User: What chemical problem does this site on the Streptomyces peptidase inhibitor family I36 protein pose for an antibody Fv?

Target: MNIAQRIGTLTAVTLAAVAGTVTFASSANAEGTWQCSHWYEGTACARTVSGGYDVSWYKQPEADGGGAHLTEFWLECLNGYRYNSAGAFWISPYETRTYVFSIGSRGSCRAKVVDYTTSKTFYSSYAG

Starting Fv: VH: QVQLQQSGPRLVRPSQTLSLTCAISGDSITNITLRWSWIRQSPSRGLEWLGRTFYLLYWRNYYAVSVKSRITVNPDTSRNQFTLQLNSVTPEDTALYYCARLNLNYSDDDSRMYWGQGTLVTVSS VL: QSALTQPASVSGSPGQSITISCTGTSSDVGNLFDASWYQQHPDKAPKVLLYDVSFRPSGVSSRFSGSKSGNTASLTISGLQAEDQADYHCSSTDSSGDLVFGGGTKLTVL

Expert: The site is mostly beta strand, with aromatic rings among charges of both signs. A binder must cover the rings while leaving each charge a partner or access to water. All changes in binding here come from computation, as do the structures, with nothing measured. Binder residues carry H: or L: for heavy or light chain, target residues have no prefix, and numbering is sequential along each chain.

User: What happens with H:L57E, L:F33Y and L:S96D together?

Expert: Originally H:L57 rests on W90, L:F33 lies against W39 and Y123, and L:S96 grazes K120. Predicted affinity rises, and this variant becomes the baseline. H:E57 and L:Y33 keep the same partners, while L:D96 brushes T118 and K120. Such similar contacts do not reveal which substitution helps.

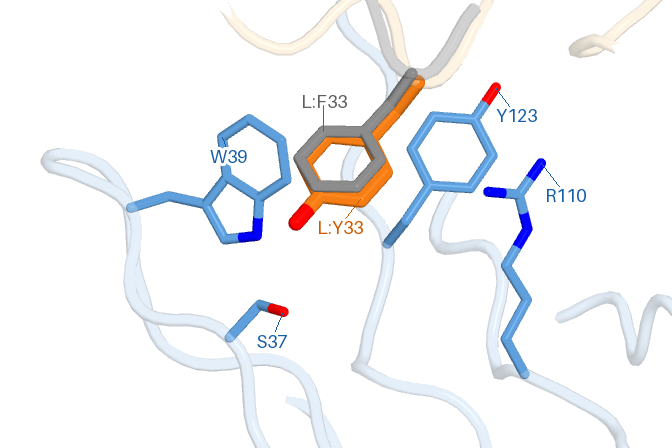
L:F33Y is shown near W39, R110 and Y123, with the old side chain gray, the new one orange and target residues blue. These views use one predicted model apiece and draw its polar contacts as dashes; the text counts only contacts that most of the models share.

User: What about H:T33M?

Expert: This CDR-H1 threonine sits against Y116. Predicted affinity falls sharply, and no reliable bound arrangement emerges. Methionine may be too long for the space beside the ring.

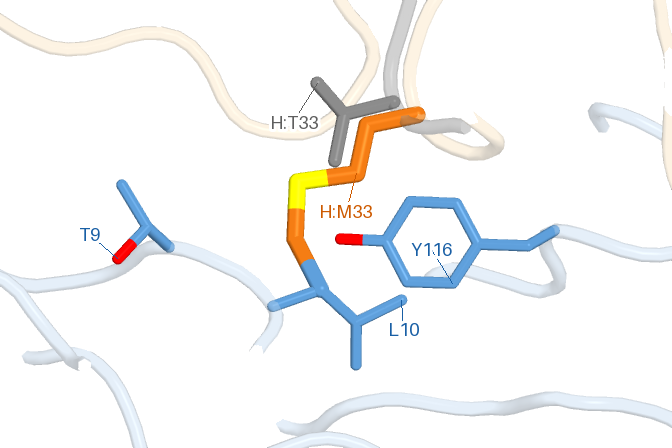
H:T33M is shown with target Y116.

User: And H:N31S with L:Y33G and L:F55Y?

Expert: H:N31 has no lasting contact, L:Y33 meets W39 and Y123, and L:F55 covers E76, C77, G80 and R82. The variant greatly underperforms in silico. L:G33 only skims W39, and neither H:S31 nor L:Y55 holds a partner. H:Y106 also loses R82 and K112, and H:D108 its salt bridge to R82. The disruption is broad, but its causes cannot be separated here.

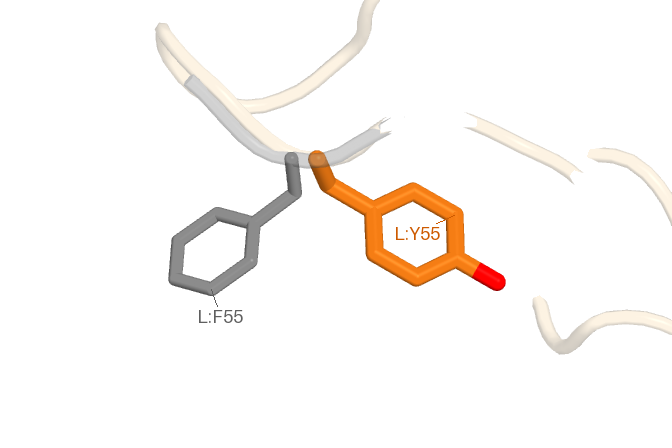
L:F55Y is shown with the old binder overlaid on the new pose and no target residue near enough to draw.

User: How does H:L104I fare?

Expert: The leucine, in CDR-H3, nestles against Y116 and S119. Predicted affinity decreases steeply, leaving the pose uncertain. Isoleucine is the same size but branches nearer the backbone, so shape probably matters beyond hydrophobicity.

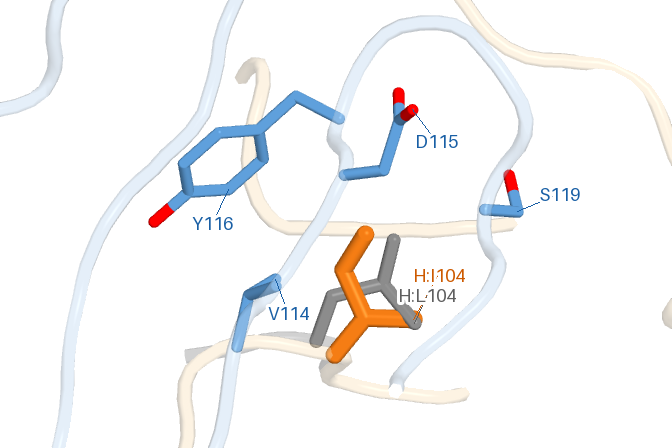
H:L104I appears with V114, Y116 and S119.

User: What does H:N105D do?

Expert: The asparagine lies against W74 and Y116 and hydrogen bonds to both. The substitution is predicted to be very harmful, with no dependable placement. Aspartate keeps the shape but lacks the amide donor, and probably puts an unpaired charge between the rings.

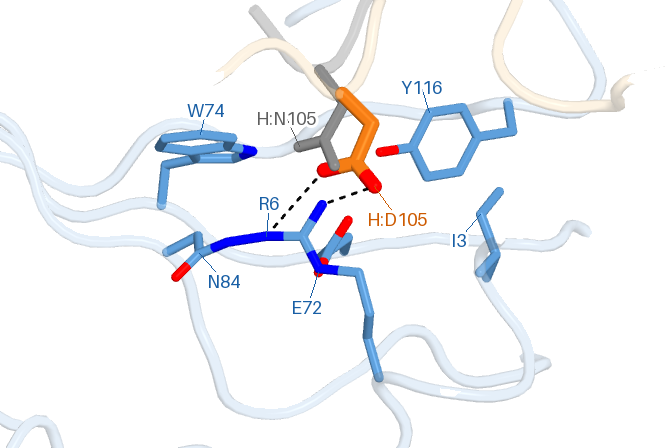
H:N105D appears with E72, W74, N84 and Y116.

User: What about L:F55Y alone?

Expert: This CDR-L2 phenylalanine spans E76, C77, G80 and R82. Predicted affinity falls a long way, and the new contacts cannot be trusted. The patch may have no room or partner for a hydroxyl. This substitution could account for the earlier triple's loss, though that does not clear its companions.

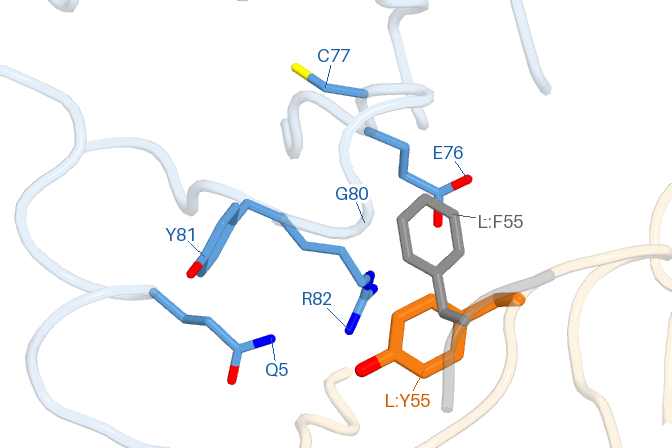
L:F55Y is drawn with E76, C77, G80 and R82.

User: And L:D34F?

Expert: The CDR-L1 aspartate leans on Y123. This variant underperforms badly in silico and finds no convincing pose. A bulky ring plausibly crowds the tyrosine, or the lost charge matters.

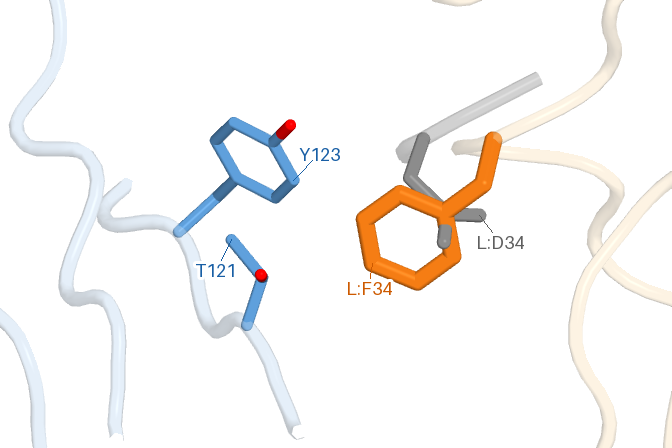
L:D34F is shown with T121 and Y123.

User: What comes of H:S107P, H:S111N and L:Y33P?

Expert: H:S107 lightly touches R82, H:S111 has no regular partner, and L:Y33 contacts W39 and Y123. Together they give a large decrease in predicted affinity and an unresolved interface. The prolines might distort their loops, but no substitution is isolated.

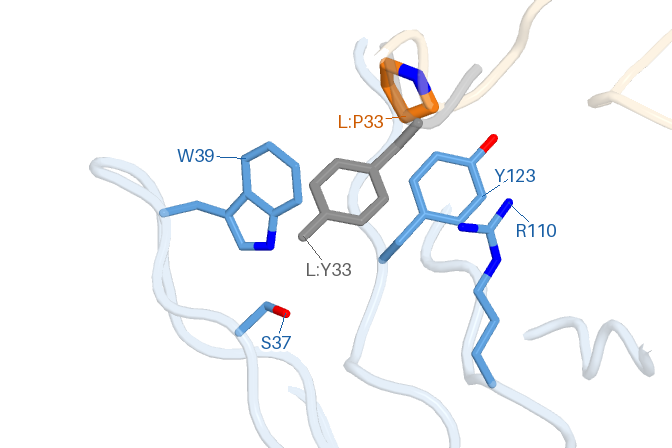
L:Y33P appears with W39, R110 and Y123.

User: How about L:D34V?

Expert: This again replaces the aspartate against Y123. Predicted affinity falls heavily, without a trustworthy pose. Valine is far smaller than phenylalanine, so bulk alone is an unlikely explanation. Both remove a carboxylate, suggesting that this position needs polarity or negative charge.

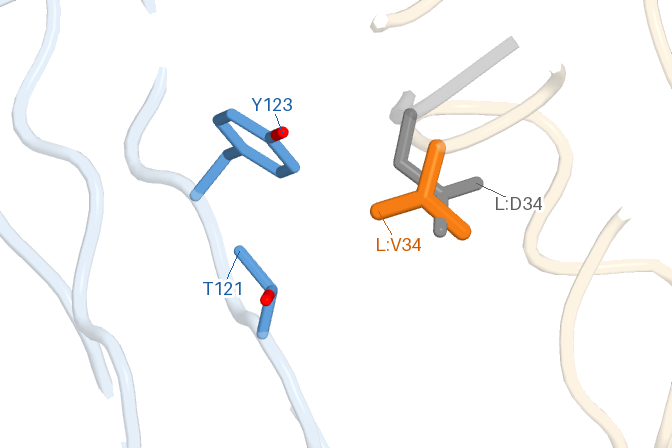
L:D34V is drawn with T121 and Y123.

User: What follows from H:R35K?

Expert: The CDR-H1 arginine hydrogen bonds to S119 and the backbone of Y116. Lysine is predicted to be severely harmful, and its placement is uncertain. Since the charge is retained, the likely requirement is arginine's reach and its flat array of hydrogen bond donors.

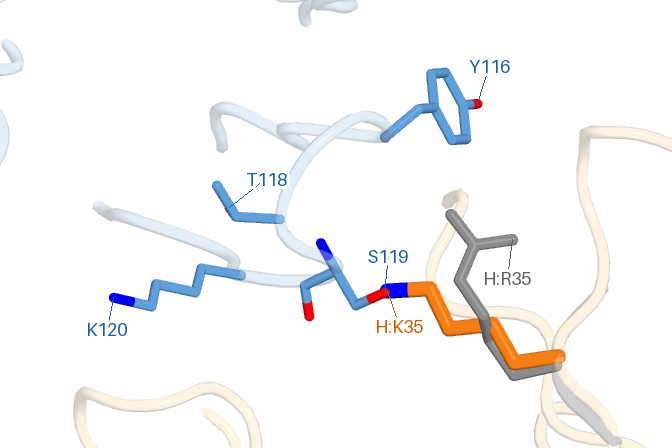
H:R35K is overlaid on the earlier design's pose, with Y116, T118, S119 and K120.

User: And L:Y33R?

Expert: The tyrosine rests on W39 and Y123. Predicted affinity decreases, so the baseline stands. Arginine keeps W39 and hydrogen bonds to the T121 backbone but gives up Y123. Elsewhere, H:D108 loses its salt bridge with R82, and L:F55 leaves E76 and G80. Repulsion from nearby R110 may shift the binder.

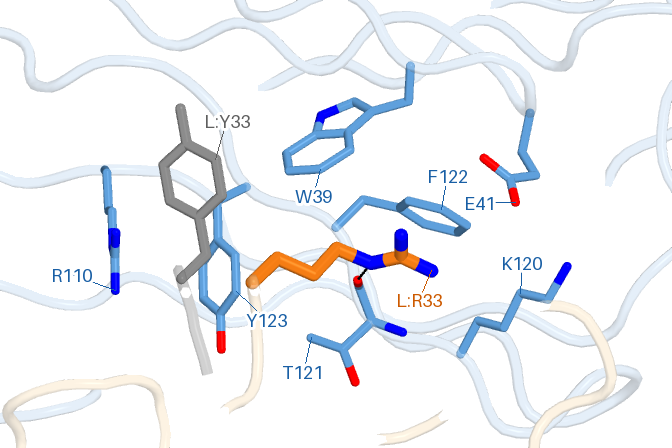
L:Y33R appears with W39, R110, T121 and Y123.

User: What does L:F55L do?

Expert: It removes the ring lying over E76, C77, G80 and R82. In silico the variant underperforms by a wide margin, with no clear binding mode. Taken with the tyrosine result, this suggests a need for a flat, wholly nonpolar ring.

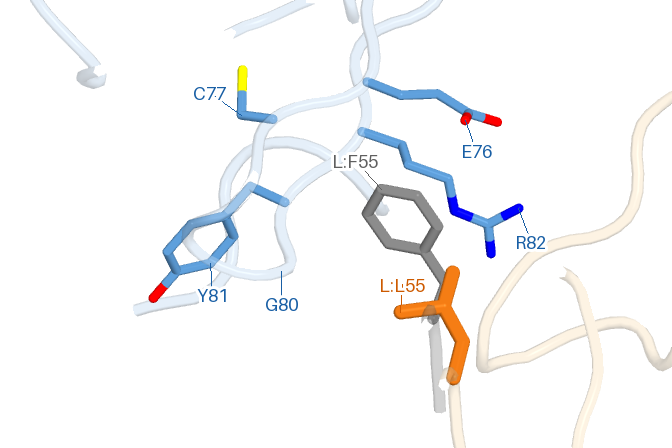
L:F55L is shown with E76, G80, Y81 and R82.

User: How do H:T33W, L:Y33I and L:D34V fare together?

Expert: H:T33 touches Y116, L:Y33 touches W39, and both light chain residues meet Y123. Predicted affinity falls far below the baseline, and no pose is credible. L:D34V was damaging alone and may suffice, although tryptophan could also crowd Y116.

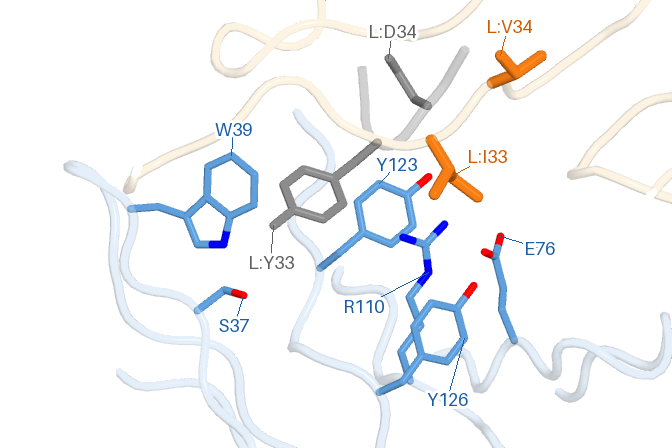
L:Y33I and L:D34V appear with W39, E76, R110 and Y123.

User: And H:D108E, L:Y33N and L:D52P?

Expert: H:D108 pairs with R82, and L:Y33 lies on W39 and Y123. L:D52 sits against Y123 and the like-charged E76, forms a salt bridge with K112, and hydrogen bonds to Y123 and, through backbone, to R110. The combination is predicted to be highly harmful, leaving the contacts undefined. Losing the L:D52 network is a plausible cause, but it is not tested alone.

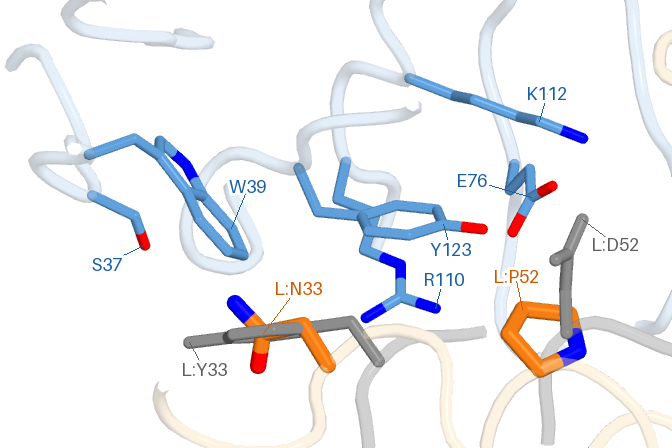
L:D52P and L:Y33N are drawn with W39, E76, R110, K112 and Y123.

User: What about L:Y33D?

Expert: The ring being replaced contacts W39 and Y123. Predicted affinity increases, making this the new baseline. Aspartate gives up W39, keeps Y123, and gains a salt bridge and a backbone hydrogen bond with R110. L:Y51 now meets R82, and L:D52 pairs with R82 and presses against K112, while H:D108 loses R82. Charge complementarity with R110 is the likely reason, and it fits arginine's opposite effect here.

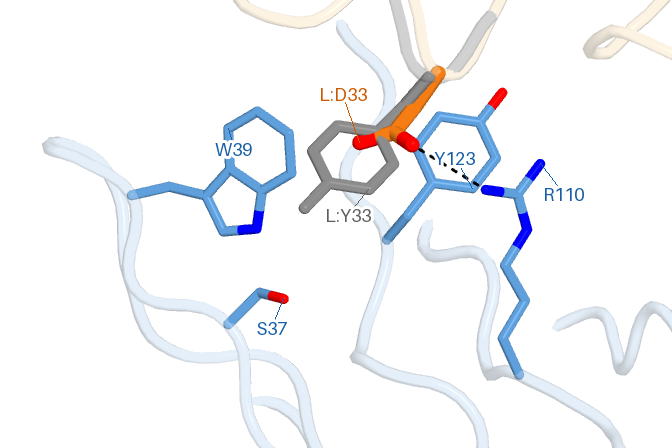
L:Y33D is shown with W39, R110 and Y123.

User: How does L:Y51D fare?

Expert: This framework tyrosine lies against R82. The variant outperforms the baseline in silico and replaces it. L:D51 has no persistent target contact, so the benefit seems indirect. H:D108 regains its salt bridge with R82, and H:L104 reaches V114. Meanwhile H:Y106 loses its hydrogen bond to K112, and L:D52 loses its R82 bridge and its packing against Y123. Removing the ring may let R82 settle toward CDR-H3, but these mixed changes do not establish a cause.

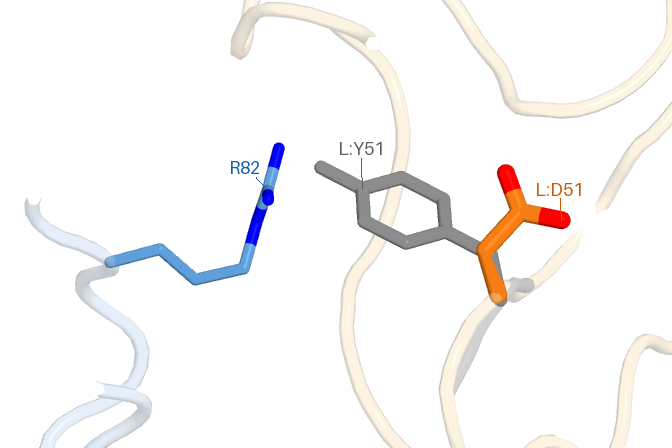
L:Y51D appears with R82.

User: And H:E57L?

Expert: The CDR-H2 glutamate rests on W90. Restoring leucine is predicted to be harmless but brings no clear gain, so the baseline keeps glutamate. Leucine also meets W90, while H:L104 slips off V114. This position seems tolerant, which hints that the first variant's gain came from the light chain, although the background has since changed.

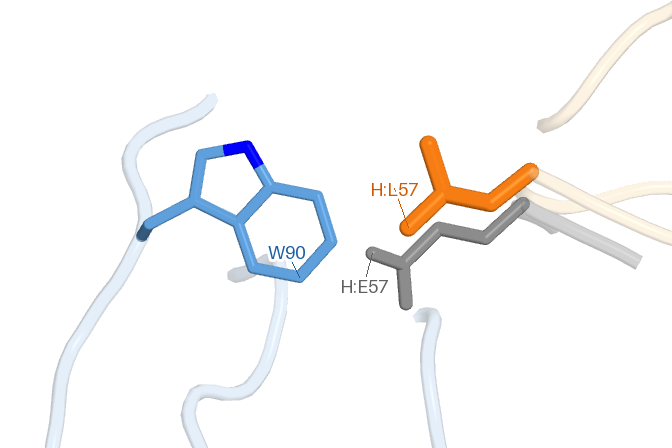
H:E57L is drawn with W90.

User: Which design is best overall?

Expert: The one carrying H:L57E, L:F33D, L:Y51D and L:S96D. It far outperforms the start in silico, and its interface is modelled with confidence.

Final Fv: VH: QVQLQQSGPRLVRPSQTLSLTCAISGDSITNITLRWSWIRQSPSRGLEWLGRTFYLEYWRNYYAVSVKSRITVNPDTSRNQFTLQLNSVTPEDTALYYCARLNLNYSDDDSRMYWGQGTLVTVSS VL: QSALTQPASVSGSPGQSITISCTGTSSDVGNLDDASWYQQHPDKAPKVLLDDVSFRPSGVSSRFSGSKSGNTASLTISGLQAEDQADYHCSSTDSDGDLVFGGGTKLTVL

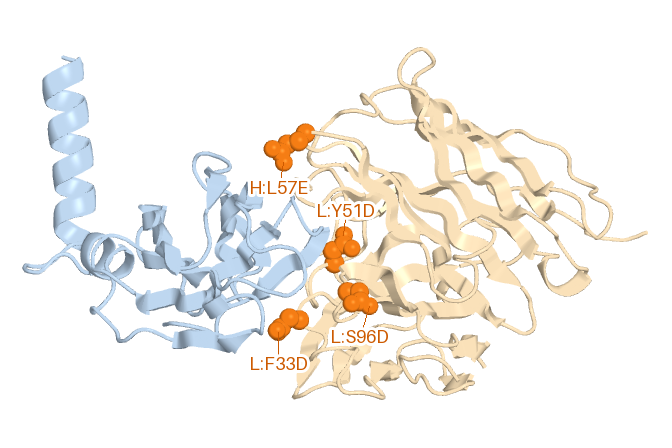
The whole final complex shows the target in pale blue, the binder in pale orange and side chains that differ from the start as orange spheres.

User: What does this target want from a binder?

Expert: The predictions favor a close heavy chain fit around Y116: a small threonine at H:33, arginine at H:35 to bond with S119 and the Y116 backbone, leucine at H:104, and a neutral amide at H:105 reaching W74 and Y116. H:57 accepts either leucine or glutamate against W90.

Toward the basic residues they favor acids, with L:D33 facing R110, L:D52 facing K112 and H:D108 facing R82, though only the first is supported by a single substitution. Aspartate is also preferred at L:34 beside Y123 and at L:51 without steady contact, while L:55 calls for phenylalanine over E76, G80 and R82.

The predictions argue against positive charge at L:33, hydrophobic residues at L:34 and bulk at H:33. They also warn against seemingly conservative swaps at H:35, H:104, H:105 and L:55, where small differences in shape or hydrogen bonding appear to cost much of the predicted affinity.